# Substitutions in a minibinder against a Coprococcus zinc finger protein

The binder covers a largely hydrophobic patch on its target, where phenylalanine, isoleucine, tyrosine and cysteine side chains line a helical surface beside a loop. The target is a treble clef zinc finger domain-containing protein from Coprococcus, and the sequence shown may be just one domain of it.

Target sequence: MPINCCPTCHGNYPARIIDVINGEADCPYCSGRKALPGKISFAALHPDLMEDWDFIANYCLVNPDEILDTYSQKVWWNCKRSSEHKYPLSPADKVFYQKRHRESCPYCKGRRRKKKFF

Starting minibinder, 91 residues: MSNREIARSLVLSVARGVSPREFVRAVRRGRLPYPGSSEDAVAALRRGRDVRRRKRLIIEALMMLRREGMSSREAREIVRLIRQIEARAAQ

Here is the predicted structure of the unmutated complex.
């Protein structure tokens, strides 16, 4: 299957040329169906949140450059306030908390979480 | 030694059967068991078959290095560099 180059994001994707011409295929990255590492991915779209990403704990779970910011499986984060606070939260929820300016670390939120997770 | 050199050597060392403990011991002494180029590391990943085992051993070594004083920032950079090598090997 030939490789097409999206004129907008410059991502390469396989599609039949006739399907692209006829509008039956389009760029999977701009349409939000697939991550484009370095350009359209959780890591590329949210560099501030990557400061909290636990790179060691997540190494075997998921590559943040290969998922979208709608990724709903839990991953590991480090708390900015304490190096002892590590917590699980999906990238989608992390974005949700960021947009609402809410604390995402459960140890910093509340009295109901008395022990550190790690 | 640089984070780039550590990343390459860790990939190469795991491919050659160096244990995480042996790797960390060498690094503590300021040495890399298998220094090499990015091309060497890419070639080693292309030849390897047990990706899950490789990743487990890399994590074990990094966790040991963290306990020995490697900063969180250094560990992040090394993982990022290893992922770049992995991406090249997949091309």
């Amino acid at each position: 299957m030939p490789i097409n180059c999206c004129p907008t994001c410059h991502g390469n994707y396989p599609a039949r040329i006739i399907d692209v011409i006829n509008g039956e295929a389009d760029c999977p990255y701009c349409s939000g169906r697939k991550a484009l590492p370095g350009k359209i991915s959780f890591a590329a779209l949210h560099p501030d949140l990557m400061e909290d990403w636990d790179f060691i704990a997540n190494y075997c779970l998921v590559n943040p450059d290969e998922i979208l910011d709608t990724y709903s499986q839990k991953v590991w984060w480090n708390c900015k306030r304490s190096s002892e606070h590590k917590y699980p939260l999906s990238p989608a929820d992390k974005v949700f908390y960021q947009k609402r300016h809410r604390e995402s670390c459960p140890y910093c939120k509340g009295r109901r979480r008395k022990k550190k997770f790690f | 030694m640089s984070n780039r050199e550590i990343a390459r050597s860790l990939v190469l060392s795991v491919a050659r059967g160096v244990s995480p403990r042996e790797f960390v011991r060498a690094v503590r002494r300021g040495r890399l068991p298998y220094p090499g180029s990015s091309e060497d590391a890419v070639a080693a990943l292309r030849r390897g078959r047990d990706v899950r085992r490789r990743k487990r051993l890399i994590i074990e070594a990094l966790m040991m290095l963290r306990r020995e004083g490697m900063s969180s920032r250094e560990a992040r950079e090394i993982v990022r560099l290893i992922r770049q090598i992995e991406a090249r090997a997949a091309q």

The binder's fourth and fifth helices meet target F55, I56, Y59 and C60 and reach the loop at V62 and N63. All structures and outcomes here are predictions, with no binding measurements behind them. Each trial changes the running best, which at first is the starting design.

## Trial 1: K55R

Q: Binder K55, in helix 4, rests against target Y59. What does arginine do in its place?

A: The predicted effect is neutral, and lysine stays. Arginine also lies against Y59, so the two long, positively charged side chains appear interchangeable.

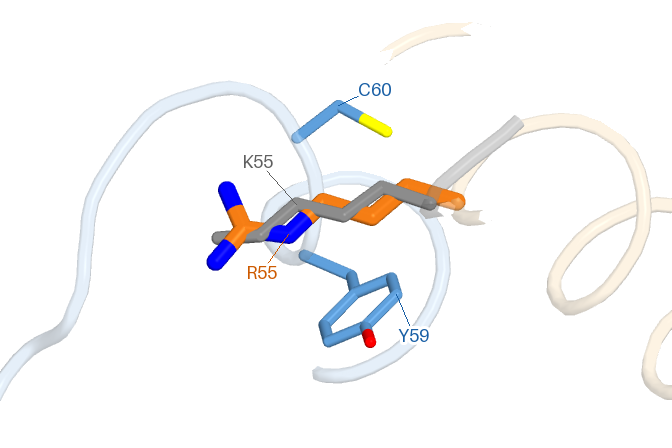
K55R beside target Y59 and C60, with the old side chain gray, the new one orange and target residues blue. Only one of the repeated predictions is pictured each time, with dashes for its possible hydrogen bonds; the text goes by what most predictions agree on, which may be fewer bonds.

## Trial 2: R83D

Q: Binder R83, in helix 5, hydrogen-bonds to the backbone of target Y59 and V62 and leans on Y59 and N63. How does aspartate fare?

A: The predicted effect is strongly negative, so the substitution is dropped. No reliable bound arrangement emerges. A short, negatively charged side chain probably cannot cover this surface and may be repelled by backbone carbonyl oxygens.

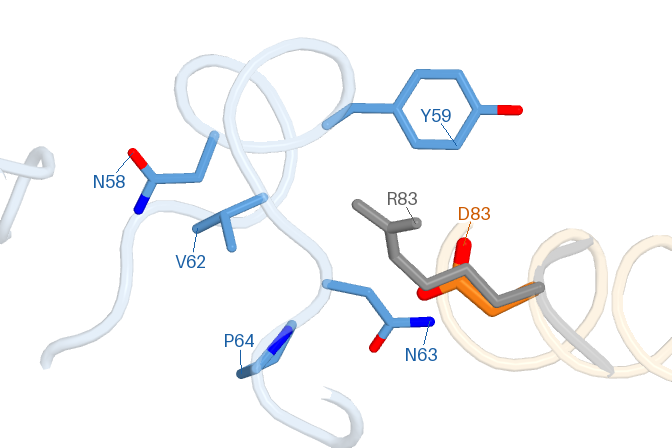
R83D laid onto the earlier design's pose, with target N58, Y59, V62, N63 and P64.

## Trial 3: R56K

Q: Binder R56, in helix 4, has no consistent contact with the target. Does lysine make a difference?

A: The prediction is essentially unchanged, and R56 remains. Lysine only grazes target C60, likely too lightly to matter.

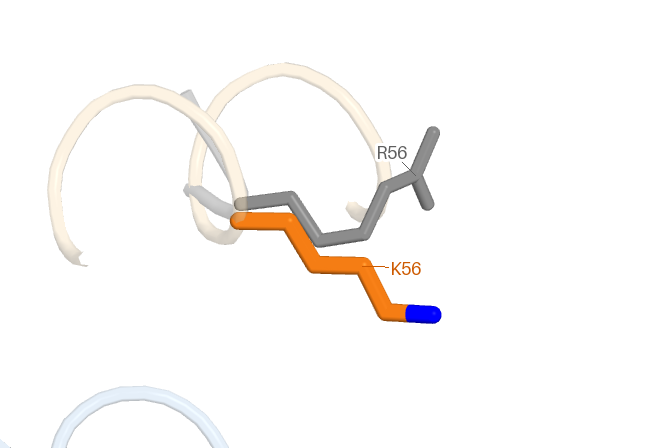
R56K, with no target residue close enough to draw.

## Trial 4: I58H

Q: In helix 4, binder I58 sits against target Y59. What happens with histidine?

A: This has a negative predicted effect and is set aside. The binder's placement becomes uncertain, perhaps because a polar ring is a poor substitute for hydrocarbon against the tyrosine.

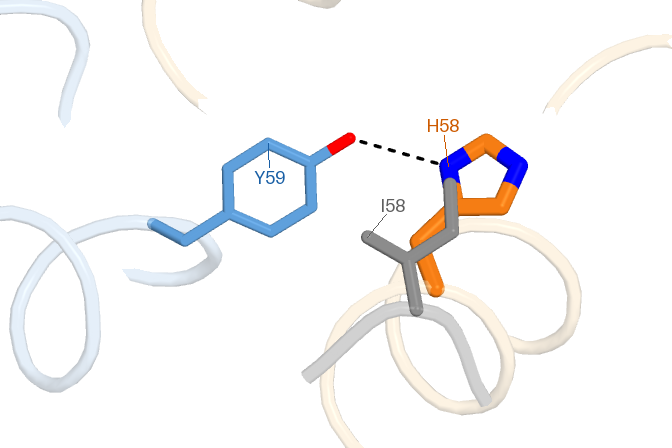
I58H next to target Y59.

## Trial 5: R66A

Q: Binder R66, in helix 4, lies against target I56. What follows from shortening it to alanine?

A: The predicted effect is positive, and R66A enters the running best. Alanine only brushes I56, so the gain may come from removing a bulky, charged group from beside a hydrophobic residue.

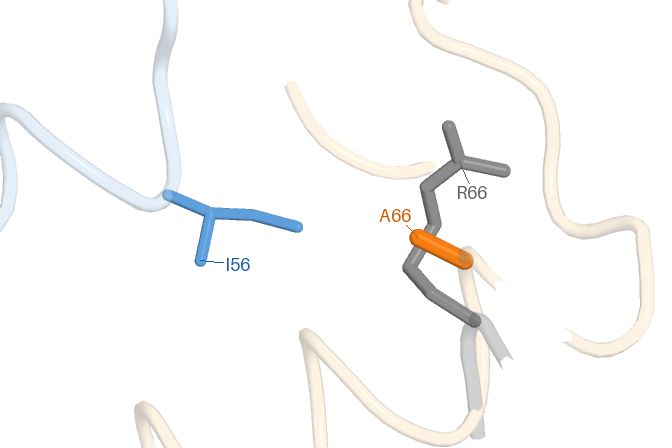
R66A next to target I56.

## Trial 6: R76P

Q: Binder R76, in helix 5, contacts target F55. How does proline compare?

A: Its predicted effect is negative, so arginine stays. Proline still meets F55, and binder V79 regains a contact with target Y59, but binder L62 loses target I56. Proline lacks a backbone amide hydrogen and may distort the helix, and losing arginine could itself be costly.

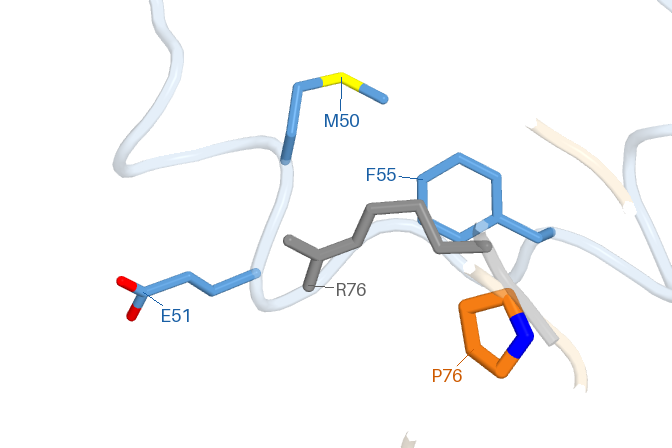
R76P with target M50, E51 and F55.

## Trial 7: A75L

Q: Binder A75, in helix 5, touches target I56. What does the larger leucine do?

A: A large negative effect is predicted, and alanine is kept. The variant cannot be placed on the target with confidence. Leucine plausibly crowds a space that suits a methyl group.

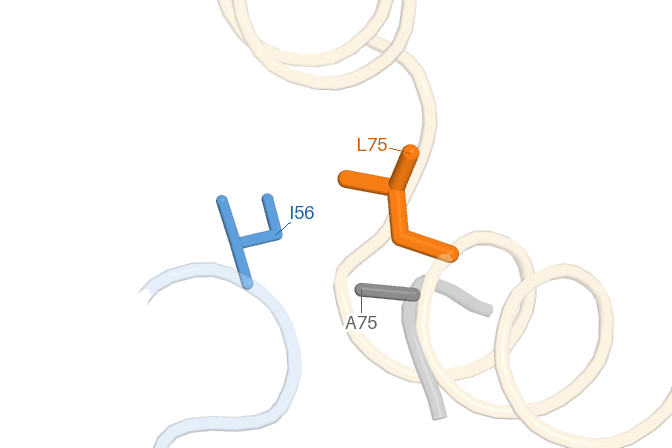
A75L beside target I56.

## Trial 8: R83H

Q: Binder R83 contacts target Y59 and N63 and hydrogen-bonds to the backbone of Y59 and V62. What if it becomes histidine?

A: The effect is predicted to be positive, and R83H joins R66A in the running best. Histidine still lies against Y59 and N63, though the hydrogen bonds disappear and binder M63 loses contact with target I56. Those bonds seem dispensable: a compact, mostly neutral ring may fit here without arginine's flexibility or aspartate's negative charge.

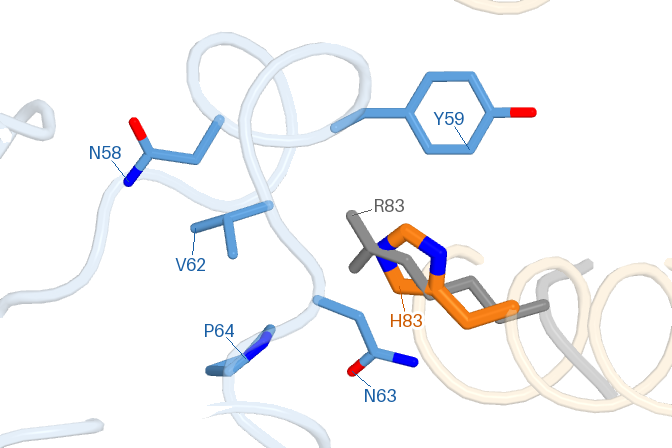
R83H among target N58, Y59, V62, N63 and P64.

## Trial 9: R54V

Q: Binder R54, in helix 4, just skims target Y59. How does valine perform?

A: The predicted effect is neutral, leaving the running best as it is. Valine makes no lasting target contact, which suggests that arginine's light touch contributes little.

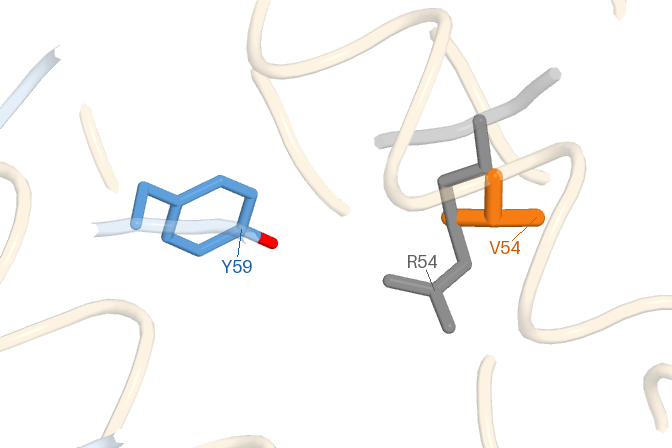
R54V near target Y59.

## Trial 10: I58K

Q: Binder I58 presses against target Y59. What comes of putting lysine there?

A: The substitution has a strongly negative predicted effect and is discarded. As with histidine, no dependable binding geometry is found. Both results suggest a need for a nonpolar side chain, with a charge especially costly to bury.

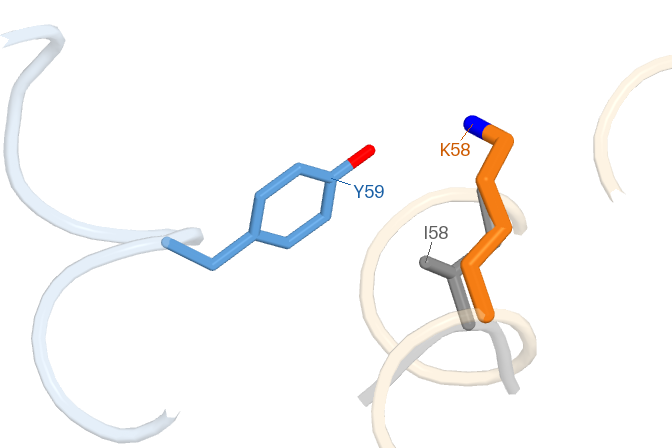
I58K beside target Y59.

## Trial 11: I59A

Q: Binder I59, in helix 4, contacts target Y59 and C60. What does trimming it to alanine do?

A: Here the predicted effect is positive, and I59A is carried forward with R66A and R83H. Alanine lightly touches target I56, Y59 and C60, while binder M63 recovers its contact with I56. Less bulk may let the helix settle more comfortably on the target.

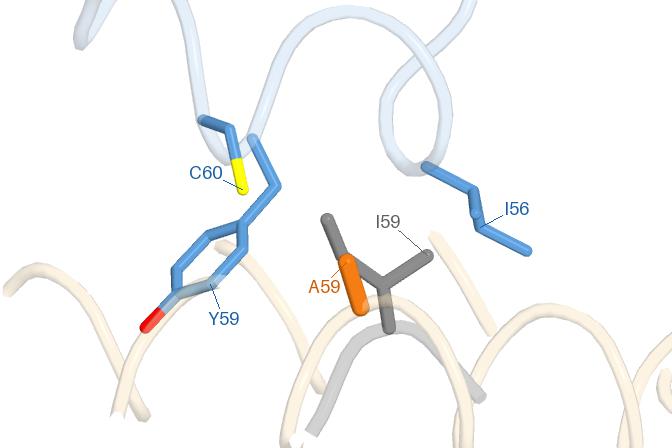
I59A with target I56, Y59 and C60.

## Trial 12: V79A

Q: In the running best, V79 of helix 5 rests on target F55. How does alanine fare here?

A: The predicted effect is large and negative, so valine stays. Alanine still meets F55, but the surrounding contacts shift. Binder L62 and A75 trade target I56 for F55, binder R76 loses F55, and binder A59 settles against target Y59. Valine's branched side chain may hold the helices in register on the patch.

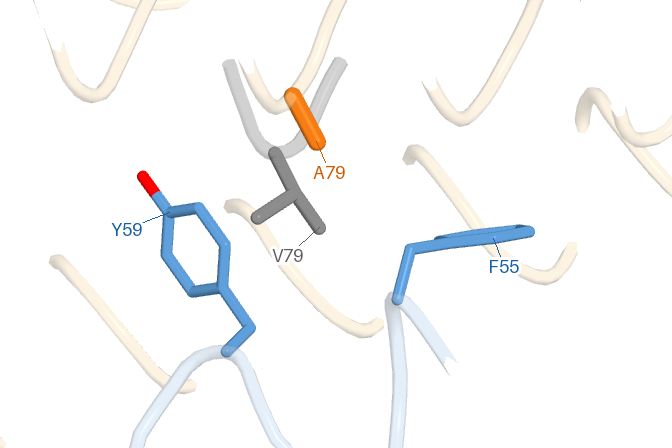
V79A with target F55 and Y59.

## Trial 13: K55R

Q: Binder K55 still lies against target Y59, now with alanine nearby at binder position 59. What does arginine do in this setting?

A: Again the predicted effect is neutral, and lysine is retained. Arginine keeps the contact and adds a hydrogen bond to the Y59 backbone. That bond may merely replace one with water.

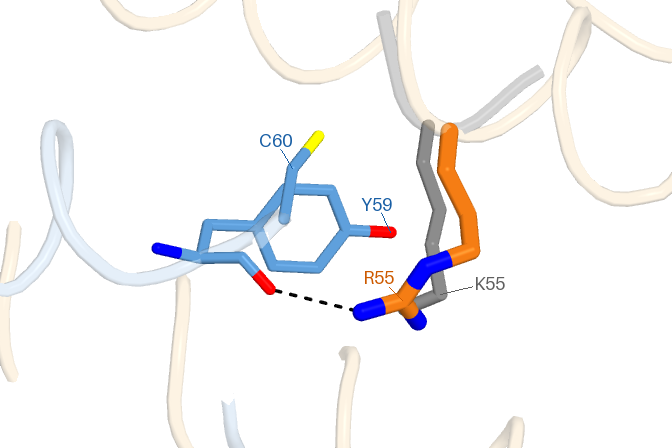
K55R near target Y59 and C60.

## Trial 14: R76Y

Q: Binder R76 leans on target F55. What results from the aromatic tyrosine?

A: A negative effect is predicted, and the running best is unchanged. Tyrosine also meets F55, so the contacts do not explain the decline. Arginine's charge may complement nearby target E51, although no salt bridge is established.

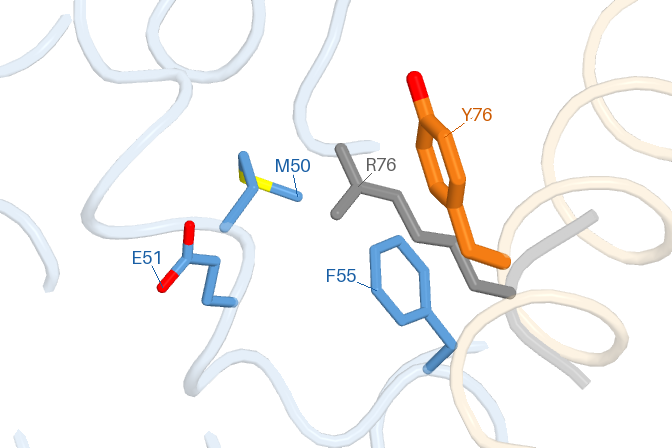
R76Y with target M50, E51 and F55.

## Trial 15: R76F

Q: What if phenylalanine instead replaces binder R76 against target F55?

A: The predicted effect is strongly negative, and R76 stays. The F55 contact again persists. Since proline, tyrosine and phenylalanine all keep it yet fall behind, arginine's charge or flexible reach probably matters. Tyrosine's polar hydroxyl might soften the penalty for a ring.

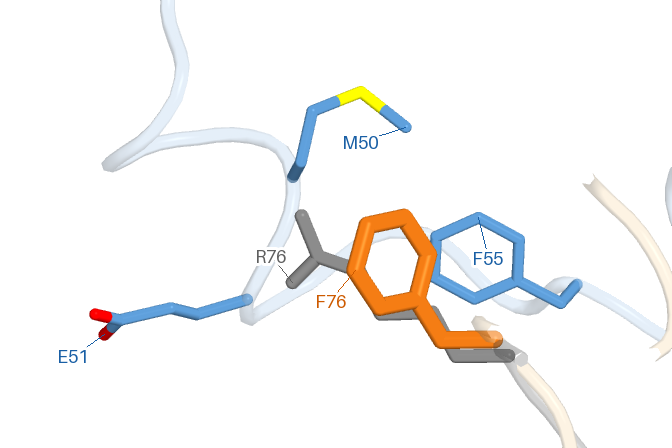
R76F beside target M50, E51 and F55.

## Trial 16: L57R

Q: Binder L57, in helix 4, makes no regular contact with the target. What changes with arginine?

A: The effect is predicted to be neutral, so leucine remains. Arginine likewise stays clear of the target, and a new contact between binder K55 and target C60 brings no evident benefit.

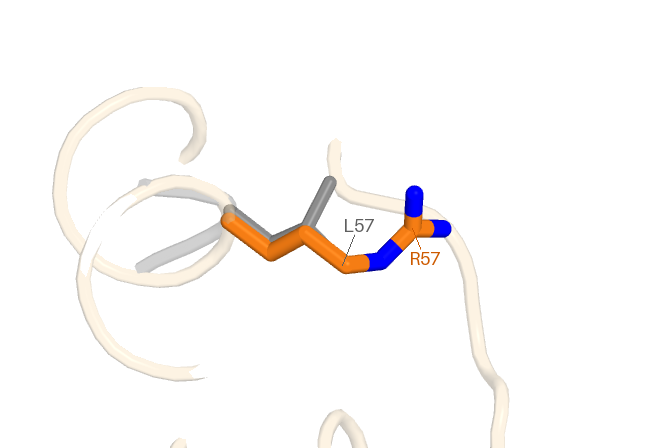
L57R, with no target residue near enough to show.

## The overall best design

The overall best carries I59A, R66A and R83H. It is predicted to be far better than the start, and its interface is modelled with confidence.

Final sequence: MSNREIARSLVLSVARGVSPREFVRAVRRGRLPYPGSSEDAVAALRRGRDVRRRKRLIAEALMMLAREGMSSREAREIVRLIHQIEARAAQ

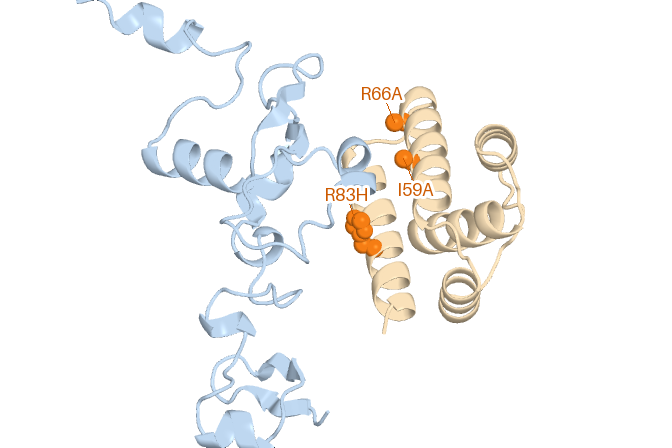
The final complex, with the target pale blue, the binder pale orange and the side chains from I59A, R66A and R83H as orange spheres.

## What this target wants from a binder

The predictions favor close, uncrowded coverage of target F55, I56 and Y59. Binder K55, I58, I82, H83 and E86 surround Y59, with E86 supplying a hydrogen bond. Binder L62, M63 and A75 cover I56, while R76 and V79 cover F55.

Among the binder residues compared, the favored choices are nonpolar isoleucine at 58, branched valine at 79, small alanine at 59, 66 and 75, long, charged arginine at 76, and compact histidine at 83. Position 55 accepts lysine or arginine, and positions 54, 56 and 57 tolerate the substitutions tried.

The predictions argue against polar or charged side chains at 58, added bulk at 75, proline or aromatic rings at 76, shrinking 79, and aspartate at 83. On this surface, the fit of each side chain appears to matter more than extra contacts or hydrogen bonds.